Substitutions in a nanobody against a Ferrimonas balearica protein

An aspartate set among leucines and alanines marked the largely helical site on the target, a polyhydroxyalkanoic acid system family protein from Ferrimonas balearica. All structures and binding effects were computed, not measured, and may be mistaken.

Target sequence: MGSIHIERSHDLSVAELDALVSDLSGQLAREYQLRVQRRGDMVHFSRNGARGTLLPGPSHLVITLELGFLLRPFRDGIHQAIERQLDALLG

Starting nanobody, numbered sequentially like the target: QVQLQESGGGLVQAGGSLRLSCAASGSILSIYPMTWYRQAPGKQREWVATMFSSGDIKYASSVEGRFTLSRDNAKNTVYLQMNSLKPEDTAVYYCNLLRIFSDYWGQGTQVTVSS

Computed backbone of the complex, before any changes:
Amino acid sequence: MGSIHIERSHDLSVAELDALVSDLSGQLAREYQLRVQRRGDMVHFSRNGARGTLLPGPSHLVITLELGFLLRPFRDGIHQAIERQLDALLG
Amino acid sequence: QVQLQESGGGLVQAGGSLRLSCAASGSILSIYPMTWYRQAPGKQREWVATMFSSGDIKYASSVEGRFTLSRDNAKNTVYLQMNSLKPEDTAVYYCNLLRIFSDYWGQGTQVTVSS
Repeated sequence: MGSIHIERSHDLSVAELDALVSDLSGQLAREYQLRVQRRGDMVHFSRNGARGTLLPGPSHLVITLELGFLLRPFRDGIHQAIERQLDALLG
Repeated sequence: QVQLQESGGGLVQAGGSLRLSCAASGSILSIYPMTWYRQAPGKQREWVATMFSSGDIKYASSVEGRFTLSRDNAKNTVYLQMNSLKPEDTAVYYCNLLRIFSDYWGQGTQVTVSS
């Protein structure tokens, strides 16, 4: 499976959530060379071989990433890296 | 290659104050979040506070109201002002620059609060 799905509860304020979304999106863009587009509440990520979203909510956030054939072997590493980032950003 | 150096630790009586510094090599504080952790002997590492690259700050409930983060981008340094210190605040304090592939950590600075 080339799917990553991460759901996290949080107690962030609106300002803190915006800051987290900006930092996480920026790092994902830089580290995985993803194009980032905000559409309403949702952040969309794309590159050749990967697509995903970050949906921030008032008490939780959801990250999904779908990996194409060539990136699927890296799925677990990518999943763990994002989890580690969220652990640090959420406290 | 980023290097982080904590300083400002020491021995202080309960109710006292200390100011910790975390100096980074390079102009990276506006790009990456900076986090303070602490670890007391025999305990797991505890998150203390995060400054997002935007400058927004989140504190652990155990320190909120007593500790204050600030940064000086010209000096590439983050400060942790610790007031109303308690013996429970005794720990080695670490700063951390958070990156997805690799974190950068300082070597830590000891804070000891005597009763």

In the starting model, that aspartate, target D23, met binder P33 of CDR1 and F52 and S53 of CDR2. CDR3 lay against target helix residues Q27 to Y32 and R84 to L89. Each mutant was made from, and compared with, the template, meaning the best design up to that point.

The binder with S53P/K58R was predicted to underperform the template by far. Binder S53 had hydrogen-bonded to target D23 through both backbone and side chain, while binder K58 had formed a salt bridge with target D11 and touched L12 and E16. Proline can donate neither bond, but no reliable pose emerged, and the two effects could not be separated.

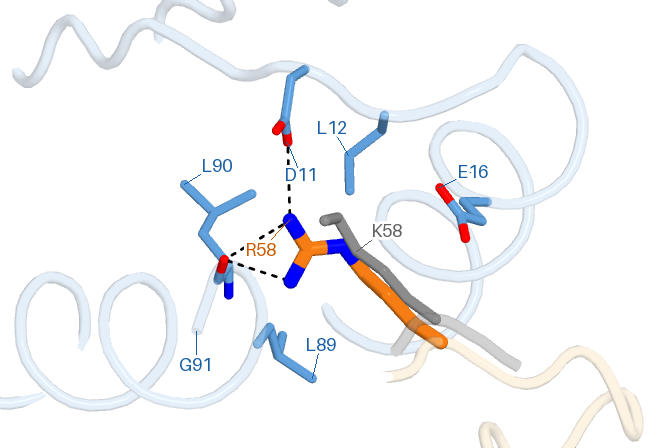
K58R is shown near target D11, L12 and E16, with the old side chain gray, the new one orange and target residues blue. The close-ups each come from a single predicted structure, whose polar contacts are dashed; only those that persist from model to model count as bonds in the text.

The substitutions I100L/S102E were made in CDR3, and the predicted outcome for binding was an improvement. Leucine kept the backbone hydrogen bond to target Q27 and the packing against Q27, L28, Y32 and Q85, while giving up contacts with E31 and R84. Binder S102 had only grazed target R84, and glutamate found no lasting partner. Binder F101 gained target A81, and binder F52 lost target D23. The loop may have sat better between the helices, though neither substitution was tested alone. Both were carried forward.

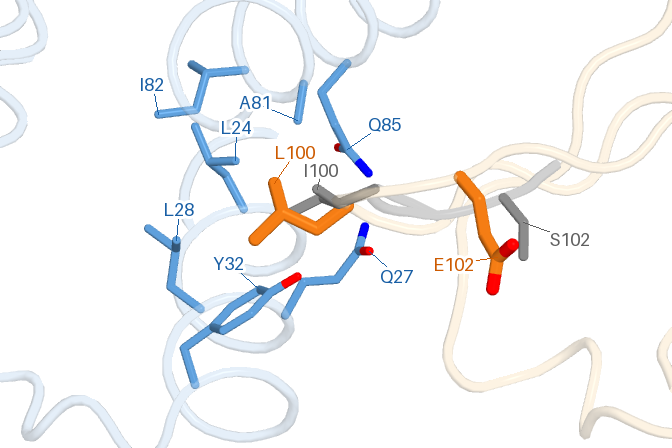
I100L/S102E is shown with target Q27, L28, Y32, A81 and Q85.

In mutant D56V/R99K, modelled target binding was enhanced. Binder D56 had touched only target A19, whereas valine also reached E16, and binder F52 exchanged target E16 for D23. Removing a negative charge near a glutamate may have helped. At binder position 99, lysine gave up arginine's salt bridge to target E31, so that bridge appeared dispensable. This mutant became the template.

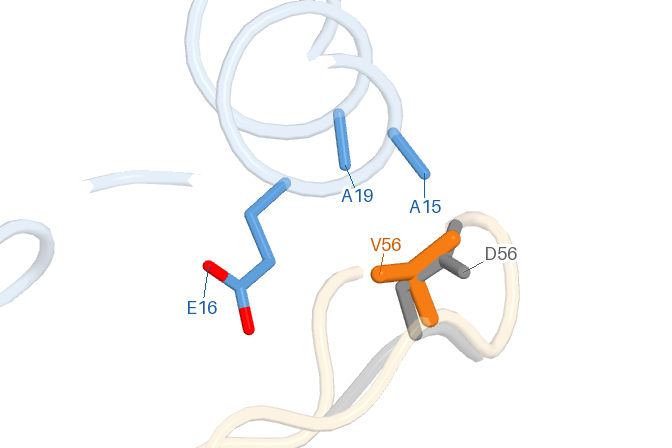
D56V is shown beside target A15, E16 and A19.

The binder with S54P/L100P was expected to fall far short of the template. In the template's model, binder L100 had made backbone hydrogen bonds to target Q27 and R84 and nestled among Q27, L28, E31, Y32, A81 and I82. Proline retained only the packing against Q27. That loss probably outweighed the closer contact of binder P54 with target A19 and a backbone bond gained between binder L98 and target Q27.

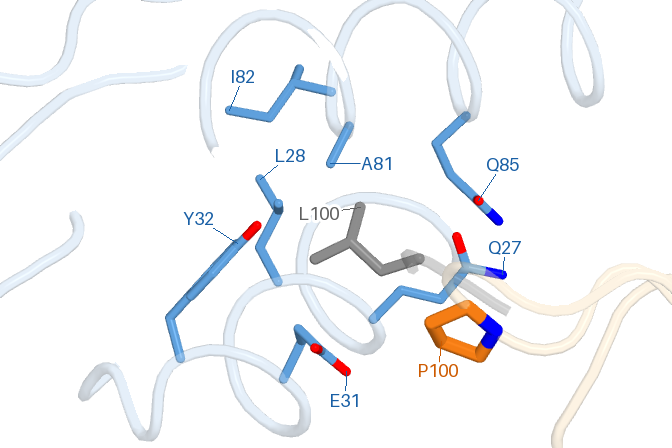
L100P is shown with target Q27, L28, E31, Y32, A81 and I82.

The single substitution K58I brought a decline in predicted binding. Isoleucine still touched target E16 but lost the salt bridge to D11 and the contact with L12. The shorter, uncharged side chain presumably lacked lysine's reach, its attraction to this acidic patch, or both.

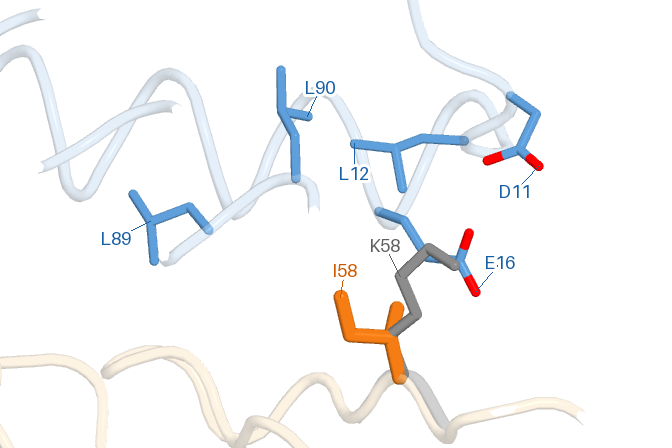
K58I is shown near target D11, L12 and E16.

In mutant K58N/L100Y, computed binding was diminished. Asparagine, like isoleucine, retained only target E16. Tyrosine left target Q27, L28 and A81 to lie against R30 and E31, with a backbone hydrogen bond to Q85, suggesting that the ring did not fit where leucine had. Either substitution could have contributed.

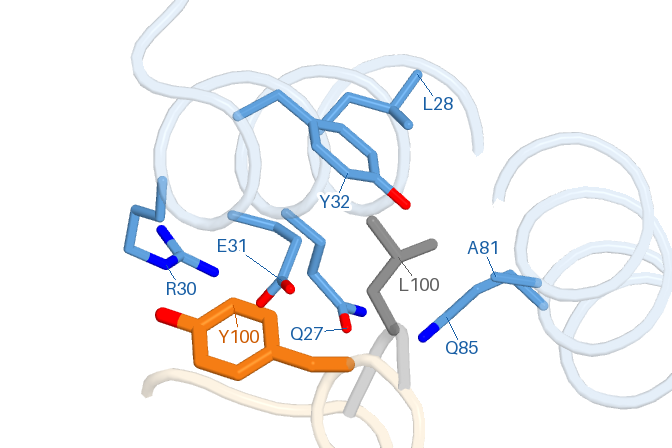
L100Y is shown with target Q27, L28, R30, E31 and Q85.

The binder with L29I was predicted to outbind the template. Neither residue at this CDR1 position held a steady contact with the target, and binder K58 lost its salt bridge to target D11, so the contacts did not explain the gain. The substitution was carried forward.

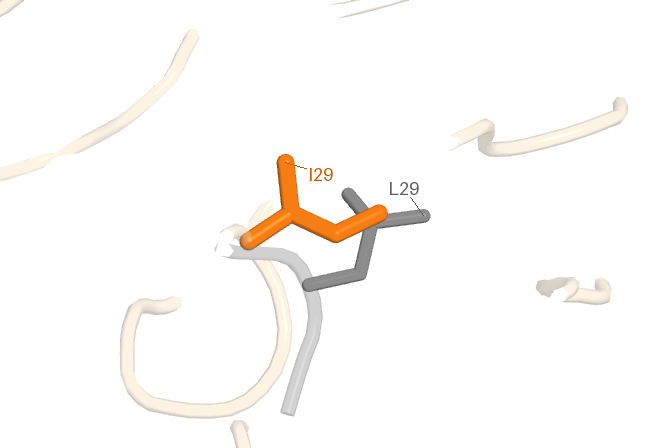
L29I is shown with no target residue close enough to draw.

The pair K58E/L100P was introduced, and predicted binding declined sharply. The mutant could not be placed on the target with confidence. Glutamate would put a negative charge beside target E16, and proline would constrain the backbone that had bonded to target Q27, so both were plausible liabilities.

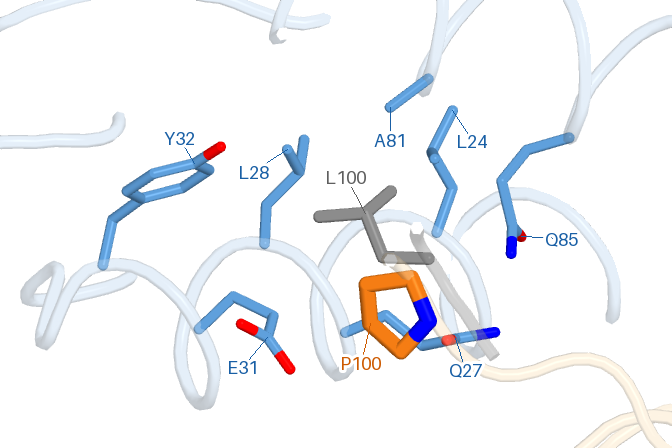
L100P is shown laid onto the template's pose, near target Q27, L28, A81 and Q85.

In mutant F52P/L100Y, modelled binding was greatly diminished. Binder F52 had covered target A19, L20, D23 and L89, a mostly nonpolar patch spanning two helices. No dependable pose was obtained, but losing that ring while enlarging binder L100 may have disturbed both hydrophobic contacts at once.

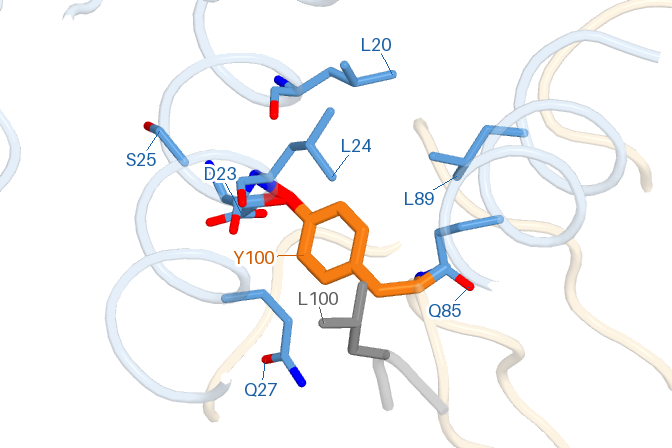
L100Y is shown with target L20, D23, L24, Q27, Q85 and L89.

The binder with F52Y/K58E was computed to bind far less well than the template. Its position on the target was uncertain. Tyrosine would bring a hydroxyl toward target L20 and L89, and glutamate might be repelled by target E16, but the share of each remained unknown.

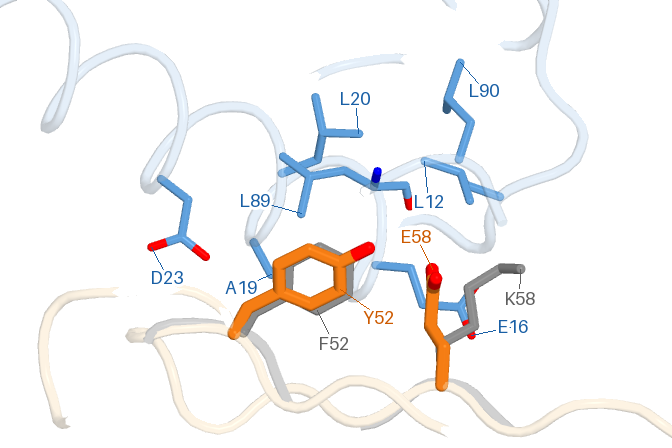
F52Y/K58E is shown laid onto the template's pose, near target L12, E16, L20 and L89.

The substitution S53Y was made alone, and the outcome was a large decline in predicted binding. Tyrosine kept the backbone hydrogen bond to target D23 but lost the side-chain one, instead bonding to the backbone of target S22 and resting against both residues. Binder P33 lost target D23, and binder L100 traded packing on target Q27 for Y32. The new contacts apparently could not replace a small hydroxyl placed at the carboxylate.

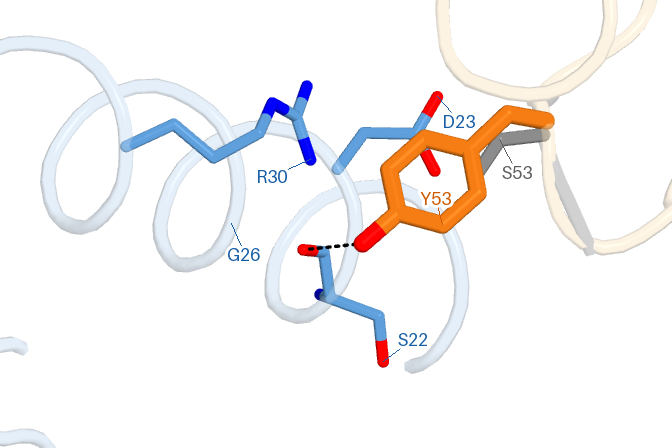
S53Y is shown beside target S22 and D23.

In mutant F52H/S54W, expected binding was much reduced. Histidine offered a smaller, more polar ring to the patch around target L20, and tryptophan added bulk where binder S54 had just brushed target A19. Without a trustworthy pose, either explanation remained conjecture.

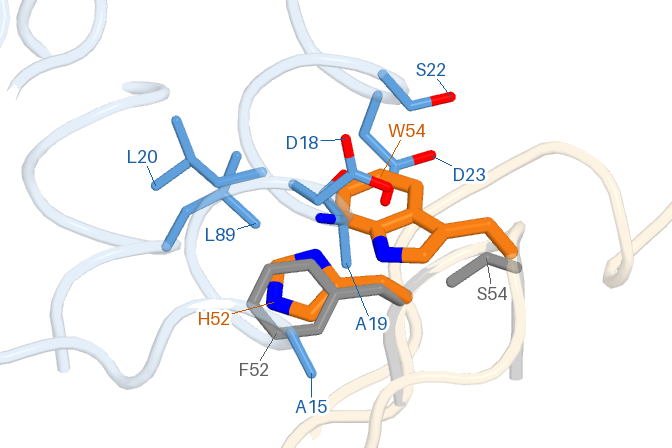
F52H/S54W is shown laid onto the template's pose, near target A19, L20, D23 and L89.

The binder with F52L/L98S was predicted to trail the template by a wide margin. Binder L98 had lain against target Q85, A88 and L89, with a backbone hydrogen bond to Q27. The mutant had no well-defined pose, perhaps because both substitutions withdrew nonpolar surface from around target L89.

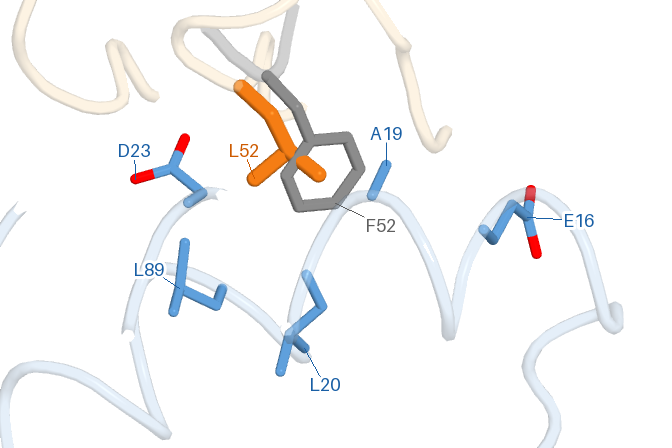
F52L is shown with target A19, L20, D23 and L89.

The substitution L98Y led to a decline in computed binding. Tyrosine kept target Q85 and A88 and added R84, but lost L89 and the backbone bond to Q27. Binder K99 also lost a backbone bond to target Q85, although binder L100 gained target I82. The larger ring seemed to shift CDR3 away from its hydrogen-bonding partners.

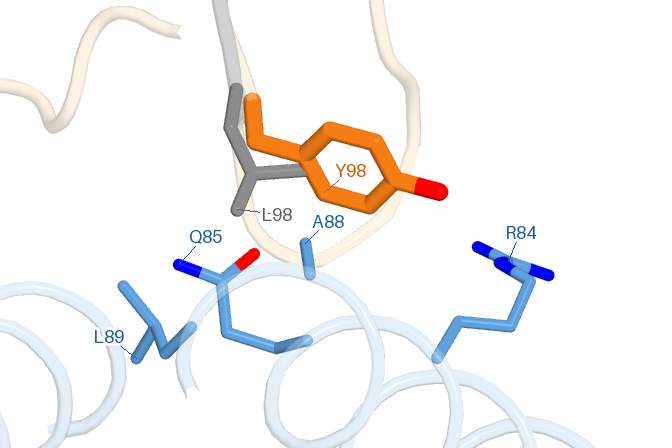
L98Y is shown with target R84, Q85, A88 and L89.

In mutant V56A/L100I, predicted binding was weakened. Alanine lost target E16 and scarcely reached A19. Isoleucine, the starting residue at binder position 100, kept the backbone bond to target Q27 but no longer packed against it. Either loss of packing might have accounted for the result.

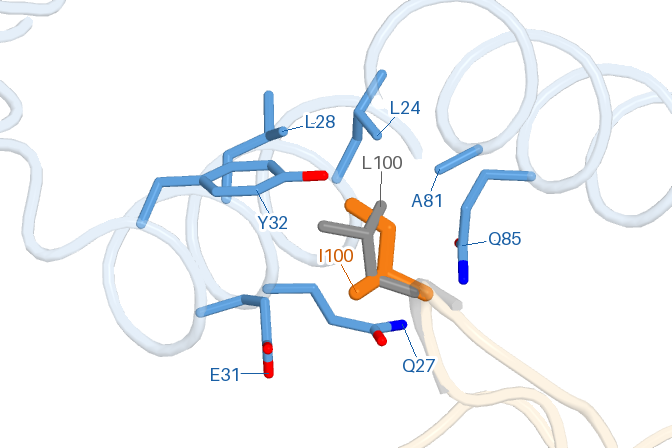
L100I is shown with target Q27, L28, E31, A81 and Q85.

The binder with S53I was modelled as binding far more weakly than the template. Isoleucine kept the backbone bond to target D23 but set a nonpolar group against it in place of the hydroxyl. Binder K99 lost its bond to target Q85, and binder L100 and F101 lost packing on target Q27 and E31, respectively. New hydrogen bonds from binder Y32 and T50 to target E31 and A88, and a contact between binder F101 and target I78, evidently did not compensate.

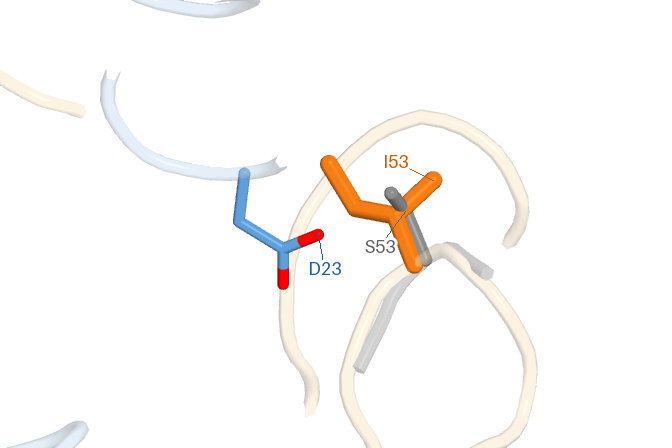
S53I is shown beside target D23.

The substitutions Y32L/S53T were made, and the expected outcome for binding was a decline. Threonine preserved both hydrogen bonds to target D23, which may explain why the drop was smaller than with other replacements of binder S53. Binder Y32 had leaned on target Q27, which leucine hardly touched, and binder K99 lost its bond to target Q85. The cost could have come from the missing ring or from threonine's extra methyl group.

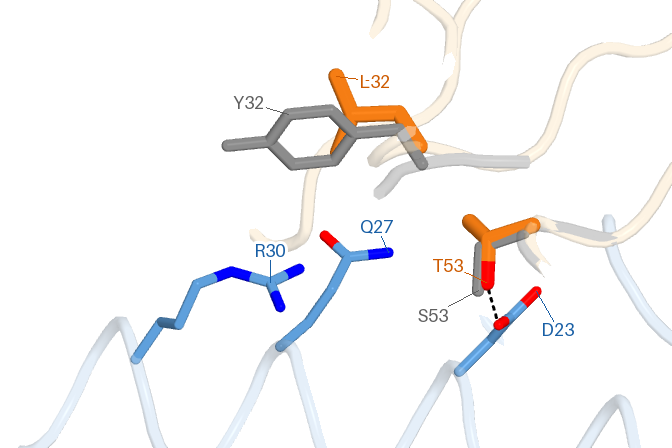
Y32L/S53T is shown with target D23, Q27 and R30.

In mutant V56K/L98H, computed binding was severely diminished. Lysine kept valine's contacts and added target A15. Histidine retained target A88 and the backbone bond to Q27 but lost Q85 and L89, and binder K99 again lost its bond to target Q85. The contacts pointed toward the polar ring at position 98, though its effect was not isolated.

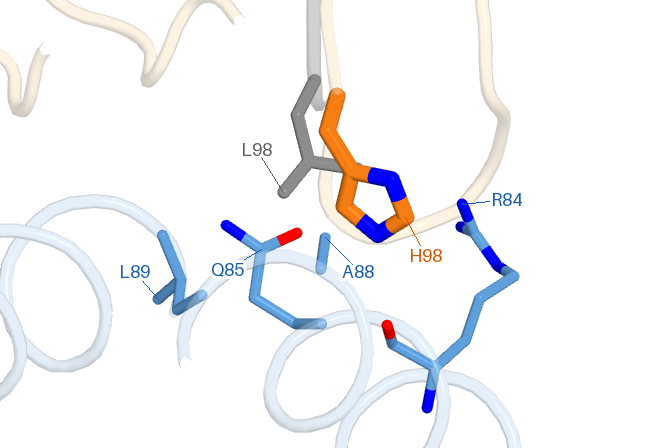
L98H is shown with target Q85, A88 and L89.

The best design overall carried L29I/D56V/R99K/I100L/S102E. It was predicted to bind far better than the starting nanobody, and its interface was modelled with confidence.

Final sequence: QVQLQESGGGLVQAGGSLRLSCAASGSIISIYPMTWYRQAPGKQREWVATMFSSGVIKYASSVEGRFTLSRDNAKNTVYLQMNSLKPEDTAVYYCNLLKLFEDYWGQGTQVTVSS

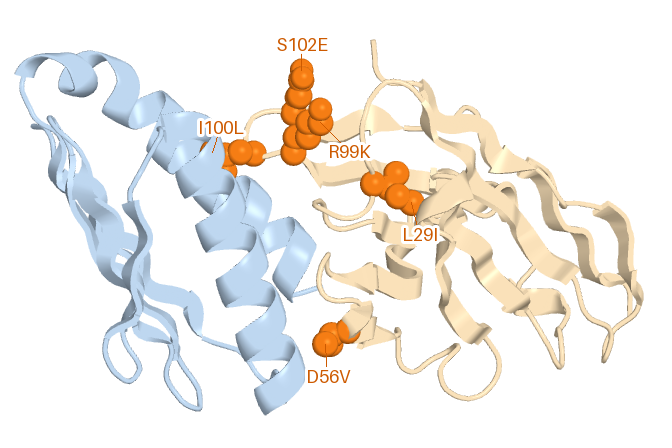
The whole final complex is shown with the target pale blue, the binder pale orange and the side chains that differ from the start as orange spheres.

The predictions favored a binder with a small hydroxyl side chain at position 53, preferably serine, hydrogen-bonded to target D23. They also favored three hydrophobic contacts: binder F52 over target A19, L20 and L89, binder L98 against target Q85, A88 and L89, and binder L100 between target L28 and A81. CDR3 backbone bonds to target Q27 and Q85 accompanied these. At the acidic edge near target E16, the preferred binder residues were valine at 56 and lysine at 58, although the starting salt bridges to target D11 and E31 were not required.

The predictions argued most directly against bulky or nonpolar residues at binder position 53, tyrosine at 98 and isoleucine at 58. From paired substitutions only, they also disfavored replacing binder F52, placing glutamate at 58, serine or histidine at 98, and proline or tyrosine at 100.